Student: What is the target, and where does the binder sit?

Tutor: It is a RelE/StbE replicon stabilization toxin from Methanosarcina. The site spans an exposed strand edge, the adjoining sheet, and nearby helices and loops.

Student: Here is the target sequence: MKYVRVILTPEAADAYNSLMSKAPESKQEEIILNAFLQKVELLKENVHYGQPIAKKLIPAEYKTRYGITNLFRVELPNFWRMLYTLTAGSSGIEILVLVLDIIDHKKYDRKFGYKK

And here is the starting 71-residue minibinder: ELWIIFGGSLIPLPDDEDGYYLIVAAQDPNGRYVVILLVRGKREEVEEYPAESREEAERIARELEERLRRR

Folding the sequences together gives this model.
């Protein structure tokens, strides 16, 4: 049986904490936060739930900072997205889900180089 | 439960290998600490080092980084 651990980068944690702090006063942020948490639970059941991003489209920032070789995208309400990478060890009982970002569509487009 | 990274390093594998070591120091909401050493490249491996404090986790991460950079 595989054991899944979800780990947030500092950038993803900043976004998560921002959503947490705004949710009591904002329905929009509450909806996004709750959806993120629901998707985390789904990922614990199926780490390949997200849409794979072709290796050539992976932003250089992620490779430079975290050395990733795979990237997945999960859509959240209001055009937000969660981006994560998977690591599985050769001994094979644990899977790490590294959440790289939780971002809106403007930040997503900027990171992927579509437009400002 | 969500683990949050508070430290880490990315270290290239030795000259004759493509890939990297990724060292992650992380904490969960229950106050548990871990250092995770990831090897990514032709082989993928995970080694975990539990810690009883943030300071211990940071020491383990620095020790691993020093060892791996001397390769």
């Amino acid at each position: 049986m595989k054991y899944v651990r979800v780990i947030l980068t500092p950038e993803a944690a900043d976004a998560y904490n921002s959503l947490m702090s705004k949710a009591p006063e904002s329905k929009q942020e509450e909806i996004i936060l709750n959806a993120f948490l629901q998707k985390v639970e789904l990922l614990k059941e199926n780490v390949h739930y997200g849409q794979p991003i072709a290796k050539k489209l992976i932003p250089a920032e992620y490779k430079t900072r975290y050395g990733i070789t795979n990237l997945f995208r999960v859509e959240l309400p209001n055009f937000w997205r969660m981006l994560y990478t998977l690591t599985a060890g050769s001994s094979g009982i644990e899977i790490l889900v590294l959440v790289l970002d939780i971002i809106d569509h403007k930040k997503y487009d900027r990171k992927f180089g579509y437009k400002k | 439960e969500l683990w949050i990274i508070f430290g880490g390093s990315l270290i290239p594998l030795p000259d004759d290998e493509d890939g990297y070591y990724l060292i992650v120091a992380a904490q969960d909401p229950n106050g548990r600490y871990v250092v995770i050493l990831l090897v990514r490249g032709k082989r993928e491996e995970v080694e975990e080092y539990p810690a009883e404090s943030r300071e211990e986790a940071e020491r383990i991460a620095r020790e691993l980084e020093e060892r791996l950079r001397r390769r």

How do they meet?

Tutor: All structures and binding effects here are model predictions, not experimental findings. The binder's first strand pairs with target V6 and L8 through backbone hydrogen bonds, while its other strands reach across the site. Residues belong to the binder unless marked as the target's.

Student: Each variant builds on the best design so far and is compared with it. What does I5V/L10G/I36T/E45K do?

Tutor: It is predicted to weaken binding greatly, and no reliable pose emerges. Originally, I5 lies against target residues 7–10, L10 against target Y66 and G67, and I36 against target L96. Trimming all three strand residues plausibly removes too much hydrophobic surface.

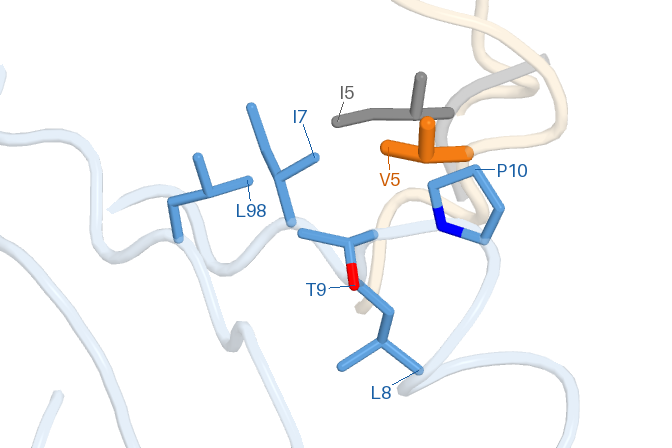
I5V is shown with the old side chain gray, the new orange, and target I7, L8, T9 and P10 blue. Each close-up shows one of several predicted models, with close polar atoms joined by dashes; a bond that most other predictions lack is treated as absent in the text.

Student: And L2T/I5V?

Tutor: Binding is much less likely, by the model, with no dependable pose. Loop residue L2 had nestled among target V6, L8, Y16 and V40. Threonine may suit that greasy patch poorly, but I5V could also be responsible.

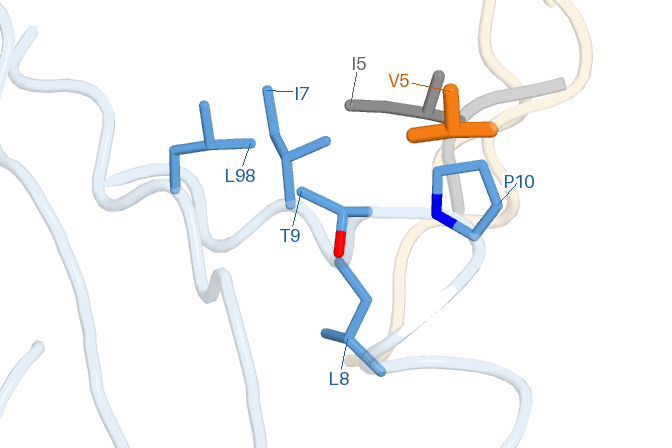
I5V is overlaid on the earlier pose beside target residues 7–10.

Student: What about L10R/R32V/L38Y/E45K?

Tutor: Predicted binding weakens. R10 loses leucine's packing with target Y66. In the third strand, Y38 trades target T87 for a hydrogen bond to target E94. The binder shifts and I5 loses packing, which may outweigh the new bond.

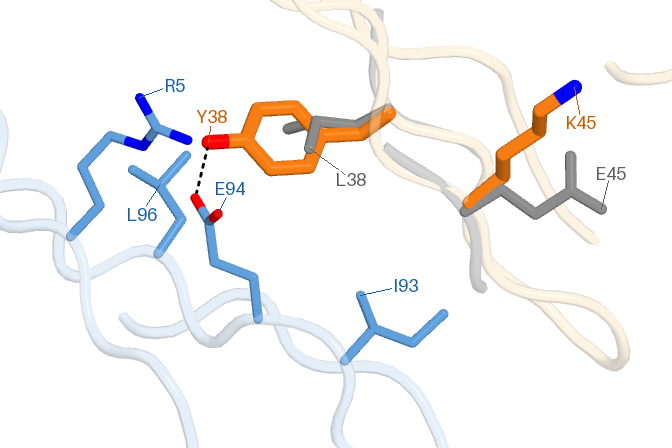
L38Y/E45K appears near target I93, E94 and L96, with the old binder overlaid on the new pose.

Student: G8I/L10M/E45K/E47R?

Tutor: This variant is less likely to bind, by the model. First-strand I8 reaches target Y66, but M10 only grazes that region, and L38 loses target T87 and L96.

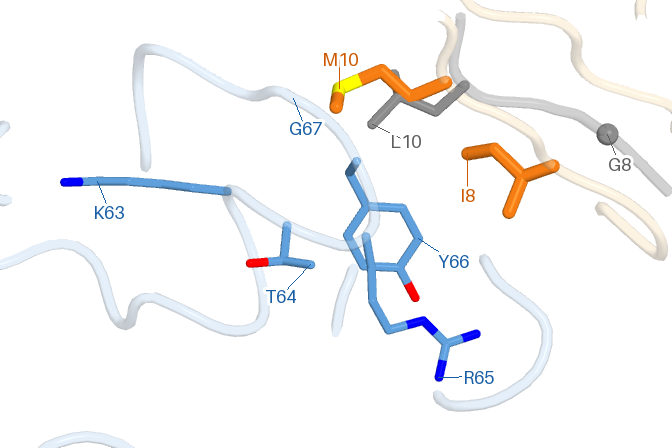
L10M and G8I are shown beside target residues 63–67.

Student: How does I5V/G7Y/R40K/E44L fare?

Tutor: Predicted binding weakens sharply. The substitutions shorten I5 and replace third-strand R40, which hydrogen-bonded to target T85, L86 and T87. Without a trustworthy pose, the cause stays open.

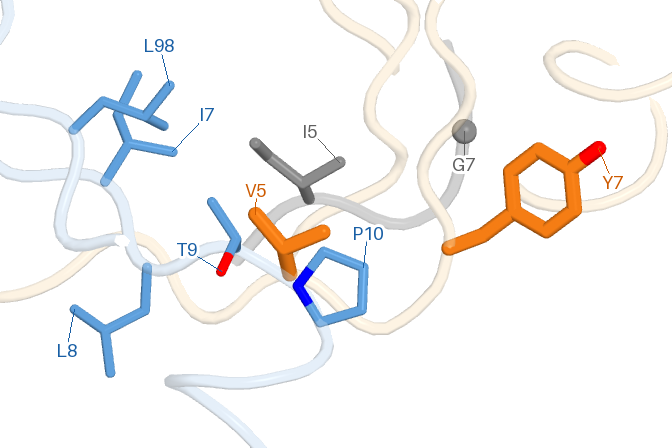
I5V/G7Y is shown with target residues 7–10.

Student: And A25V/L38Y/R40K/A61V?

Tutor: The model makes binding far less likely and cannot place the binder reliably. Neither alanine had lasting target contact, so the cost could come from interface positions 38 and 40 or from disturbing the fold.

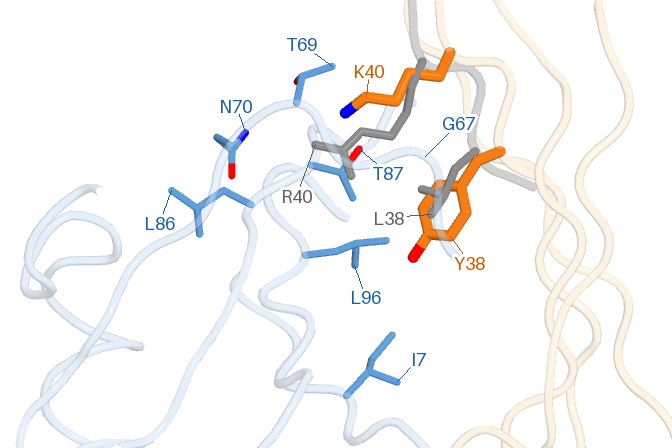
R40K and L38Y appear with target L86, T87 and L96.

Student: What happens with L2I/I5P/L10Y/E45K?

Tutor: It is predicted to weaken binding greatly. Y10 touches target R65 and Y66, but position 5 loses its backbone hydrogen bond to target L8. Proline has no amide hydrogen, so it probably disrupts strand pairing.

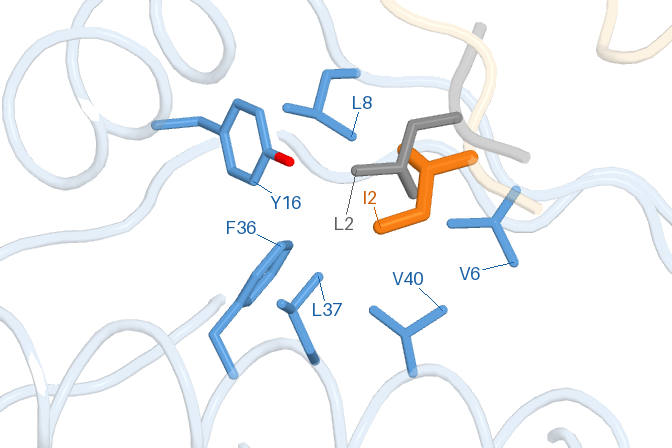
L2I is shown among target V6, L8, Y16 and V40.

Student: I5S/L10K?

Tutor: Binding becomes less likely, by the model. S5 keeps the backbone bond but loses packing against target I7 and L8, suggesting that the side chain matters too. K10 exchanges leucine's packing for a hydrogen bond to the backbone of target T64.

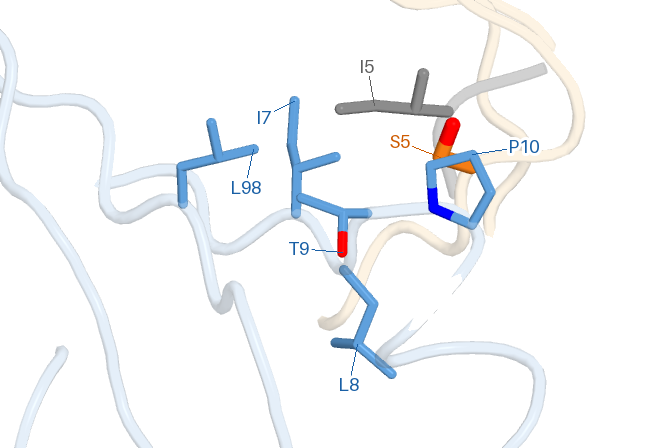
I5S appears beside target residues 7–10.

Student: What about L2I/L38I?

Tutor: This pair is predicted to strengthen binding, and both substitutions carry forward. Of leucine's partners, I2 retains only target L8, while I38 still meets target T87 and L96. These contacts do not explain the gain.

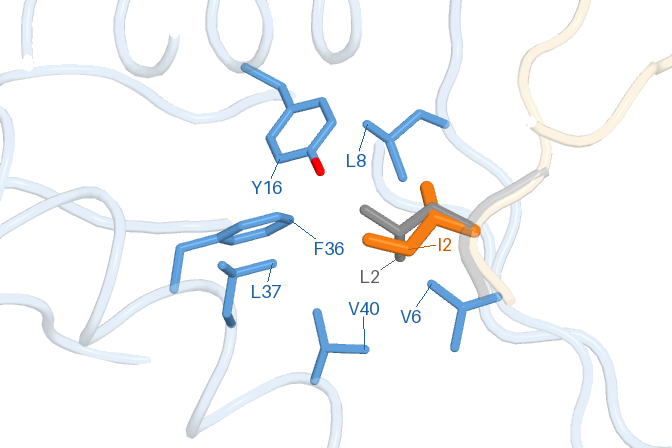
L2I is shown near target V6, L8, Y16 and V40.

Student: And G8M/L10R/P14S/I38Y?

Tutor: By the model, it is much less likely to bind. M8 reaches target Y66 and Y38 hydrogen-bonds to target E94, but R10 and I5 lose packing as the binder shifts. The earlier variant combining R10 and Y38 also moved, suggesting that one or both fit poorly.

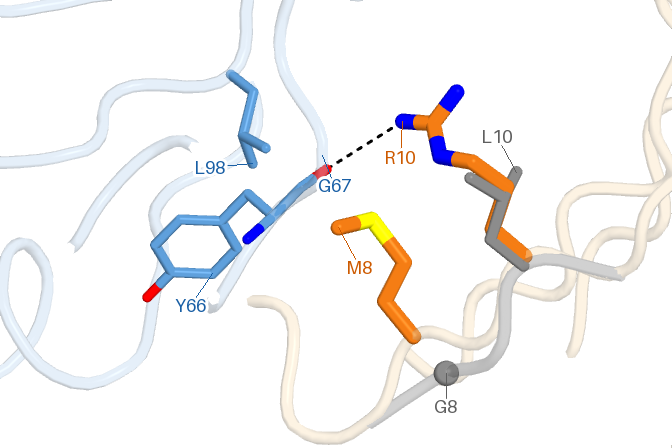
L10R and G8M appear near target Y66 and G67, with the old binder overlaid on the new pose.

Student: I4V/Y20F/I36V/R40K?

Tutor: Predicted binding is essentially unchanged, so nothing is kept. V4 and F20 preserve contacts with target A13 and G67 respectively, V36 loosens from target L96, and K40 still hydrogen-bonds to target T87. Lysine thus seems tolerable here.

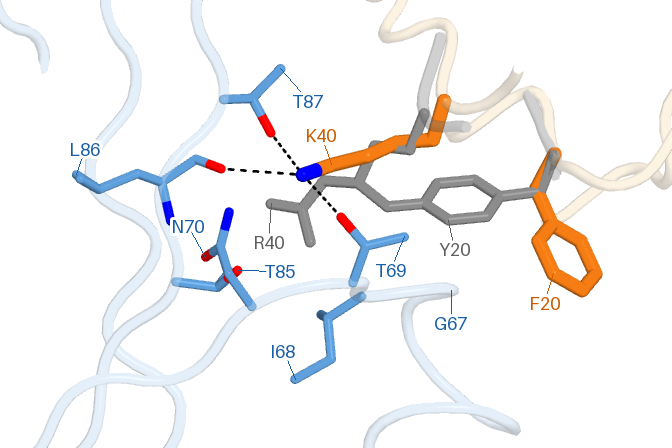
R40K and Y20F are shown with target G67, L86 and T87.

Student: How does I4K/G8V/V46T/E47R fare?

Tutor: It is more likely to bind, by the model, and becomes the best design so far. First-strand K4 keeps target A13, adds target Y16 and hydrogen-bonds to target N17, as suits a long carbon chain with a polar tip. V8 reaches target Y66. Fourth-strand T46 gains a hydrogen bond to the backbone of target A88, while R47 only brushes the target. No single substitution can be credited.

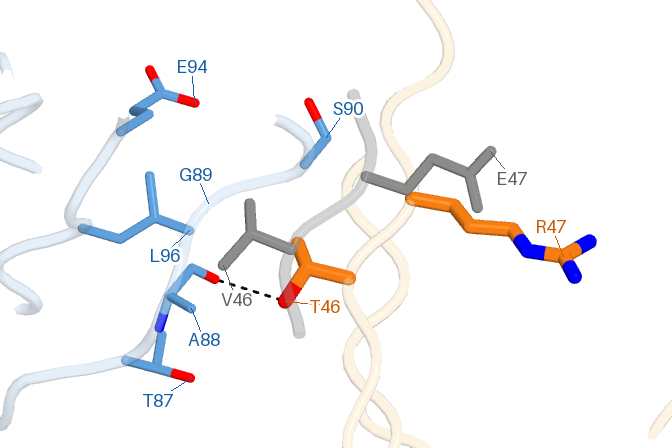
V46T/E47R appears beside target A88, G89 and S90.

Student: What about L10K/V34E/R40K/T46V?

Tutor: Binding is predicted to weaken greatly. K10 gains hydrogen bonds to the backbone of target K63 and T64, and E34 forms a salt bridge with target R5, but V46 loses the bond to target A88. The new polar contacts may not repay the cost of shedding water.

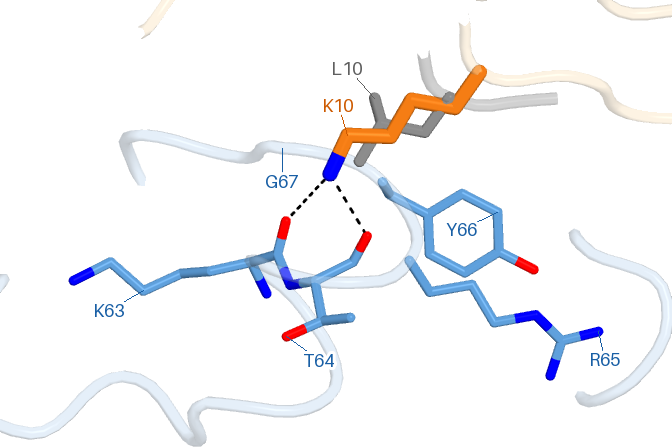
L10K is shown beside target residues 63–67.

Student: I2E/A26L/R40V/E48D?

Tutor: It is far less likely to bind, by the model, and has no credible pose. E2 puts charge where isoleucine met target L8, and shorter D48 might strain the fourth strand's salt bridge with target R5.

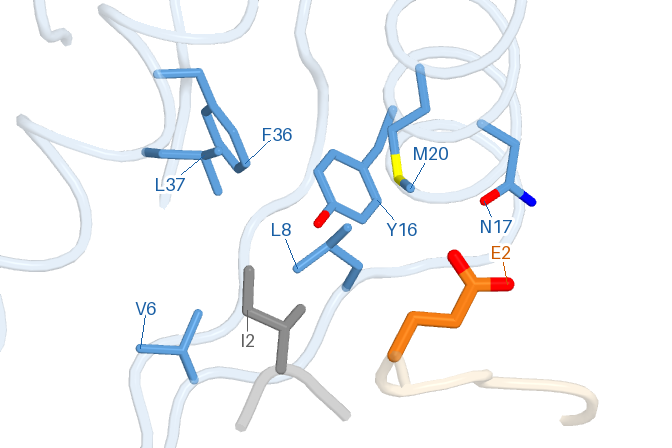
I2E is overlaid on the earlier pose near target V6, L8 and Y16.

Student: And I36W/R47L?

Tutor: The pair is predicted to weaken binding. W36 keeps target L96 and adds target R5 and I7, while position 47 still just skims target S90. The contacts offer no clear explanation.

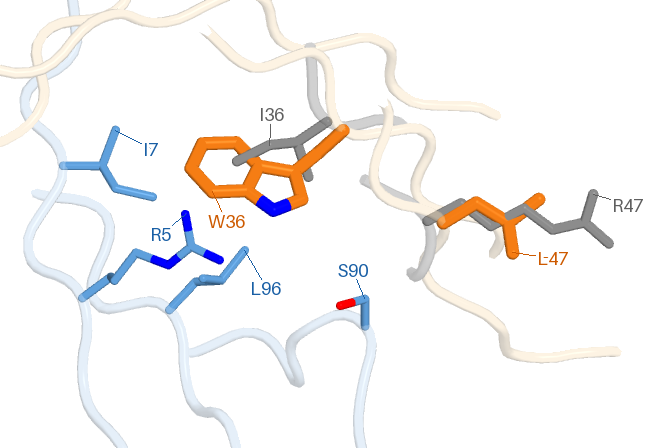
I36W/R47L appears with target R5, I7, S90 and L96.

Student: What does Y20F/A26M/D28N/L68Y do?

Tutor: Predicted binding strengthens, and all four carry forward. In the second strand, M26 rests against target R5 and I7, where alanine hardly reached, and F20 keeps target G67. N28 and helical Y68 make no lasting target contact. Methionine may fill a gap, though its effect is not isolated.

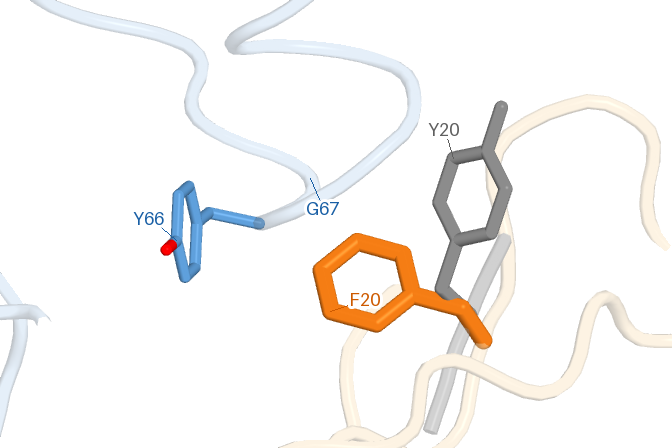
Y20F is shown beside target Y66 and G67.

Student: K4L/I5Y?

Tutor: Binding is much less likely, by the model, with no reliable pose. Leucine cannot reproduce K4's hydrogen bond to target N17, and tyrosine may be too bulky for I5's place along the target strand.

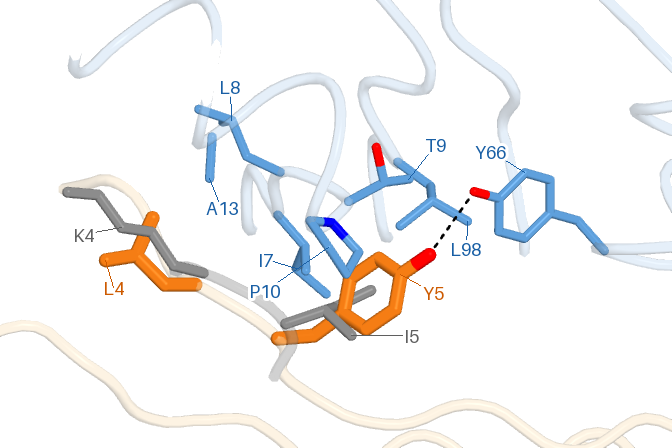
K4L/I5Y appears with target residues 7–10 and A13.

Student: How about K4M/F20L/I36A/E48A?

Tutor: This is predicted to weaken binding. M4 and L20 preserve packing, but the hydrogen bond to target N17 and salt bridge to target R5 disappear, along with position 36's light contacts. Any of these losses could contribute.

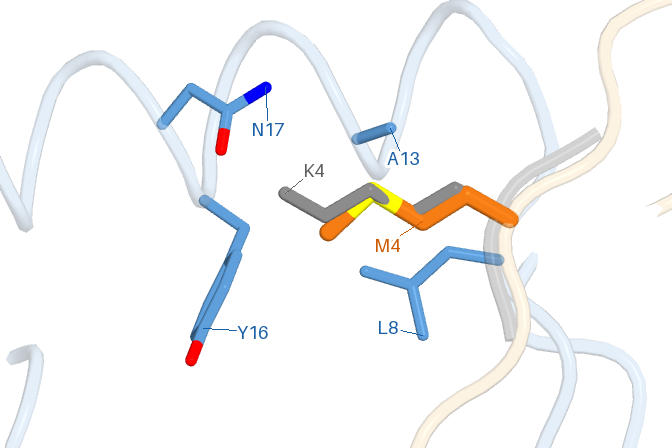
K4M is shown near target A13, Y16 and N17.

Student: And I2T/K4N/I5T/R40G?

Tutor: Predicted binding weakens sharply, leaving no convincing pose. Threonines replace two hydrophobic partners of target L8, and glycine removes the arginine that bonded to target T87 and A88, probably loosening both regions.

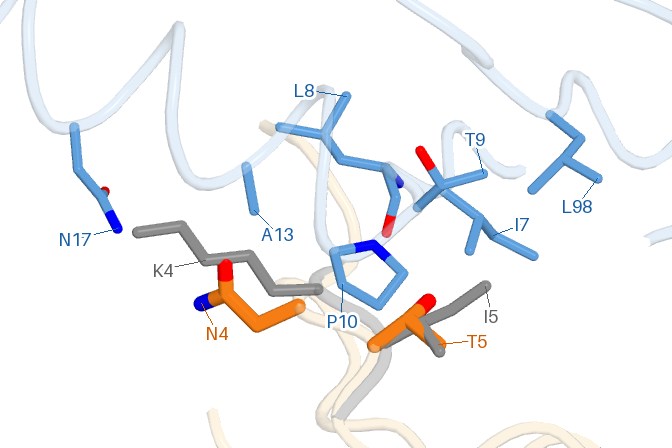
K4N/I5T is overlaid on the earlier pose near target L8, P10 and N17.

Student: Which design comes out best overall?

Tutor: The one carrying L2I/I4K/G8V/Y20F/A26M/D28N/L38I/V46T/E47R/L68Y. By the model, it is far more likely to bind than the start, and its interface is confidently predicted. Its sequence is: EIWKIFGVSLIPLPDDEDGFYLIVAMQNPNGRYVVILIVRGKREETREYPAESREEAERIARELEERYRRR

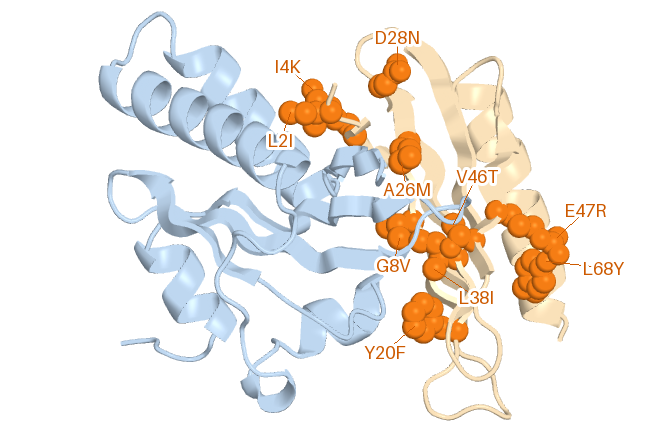
The final complex shows the target pale blue, the binder pale orange, and side chains changed from the start as orange spheres.

Student: So what does this target want from a binder?

Tutor: The predictions favor a strand whose W3 and I5 pair with target V6 and L8, flanked by hydrophobic I2 and by K4 reaching target N17. They favor nonpolar side chains at 8, 10, 20 and 22 around target Y66 and G67, and methionine at 26 against target R5 and I7. Polar partners complete the interface: arginine or lysine at 40 for target T87, threonine at 46 for target A88, and glutamate at 48 for target R5.

They disfavor replacing I5, polar residues at 2, positive charge at 10, and large aromatics at 36 or 38. Because substitutions always came in groups, each preference remains an inference.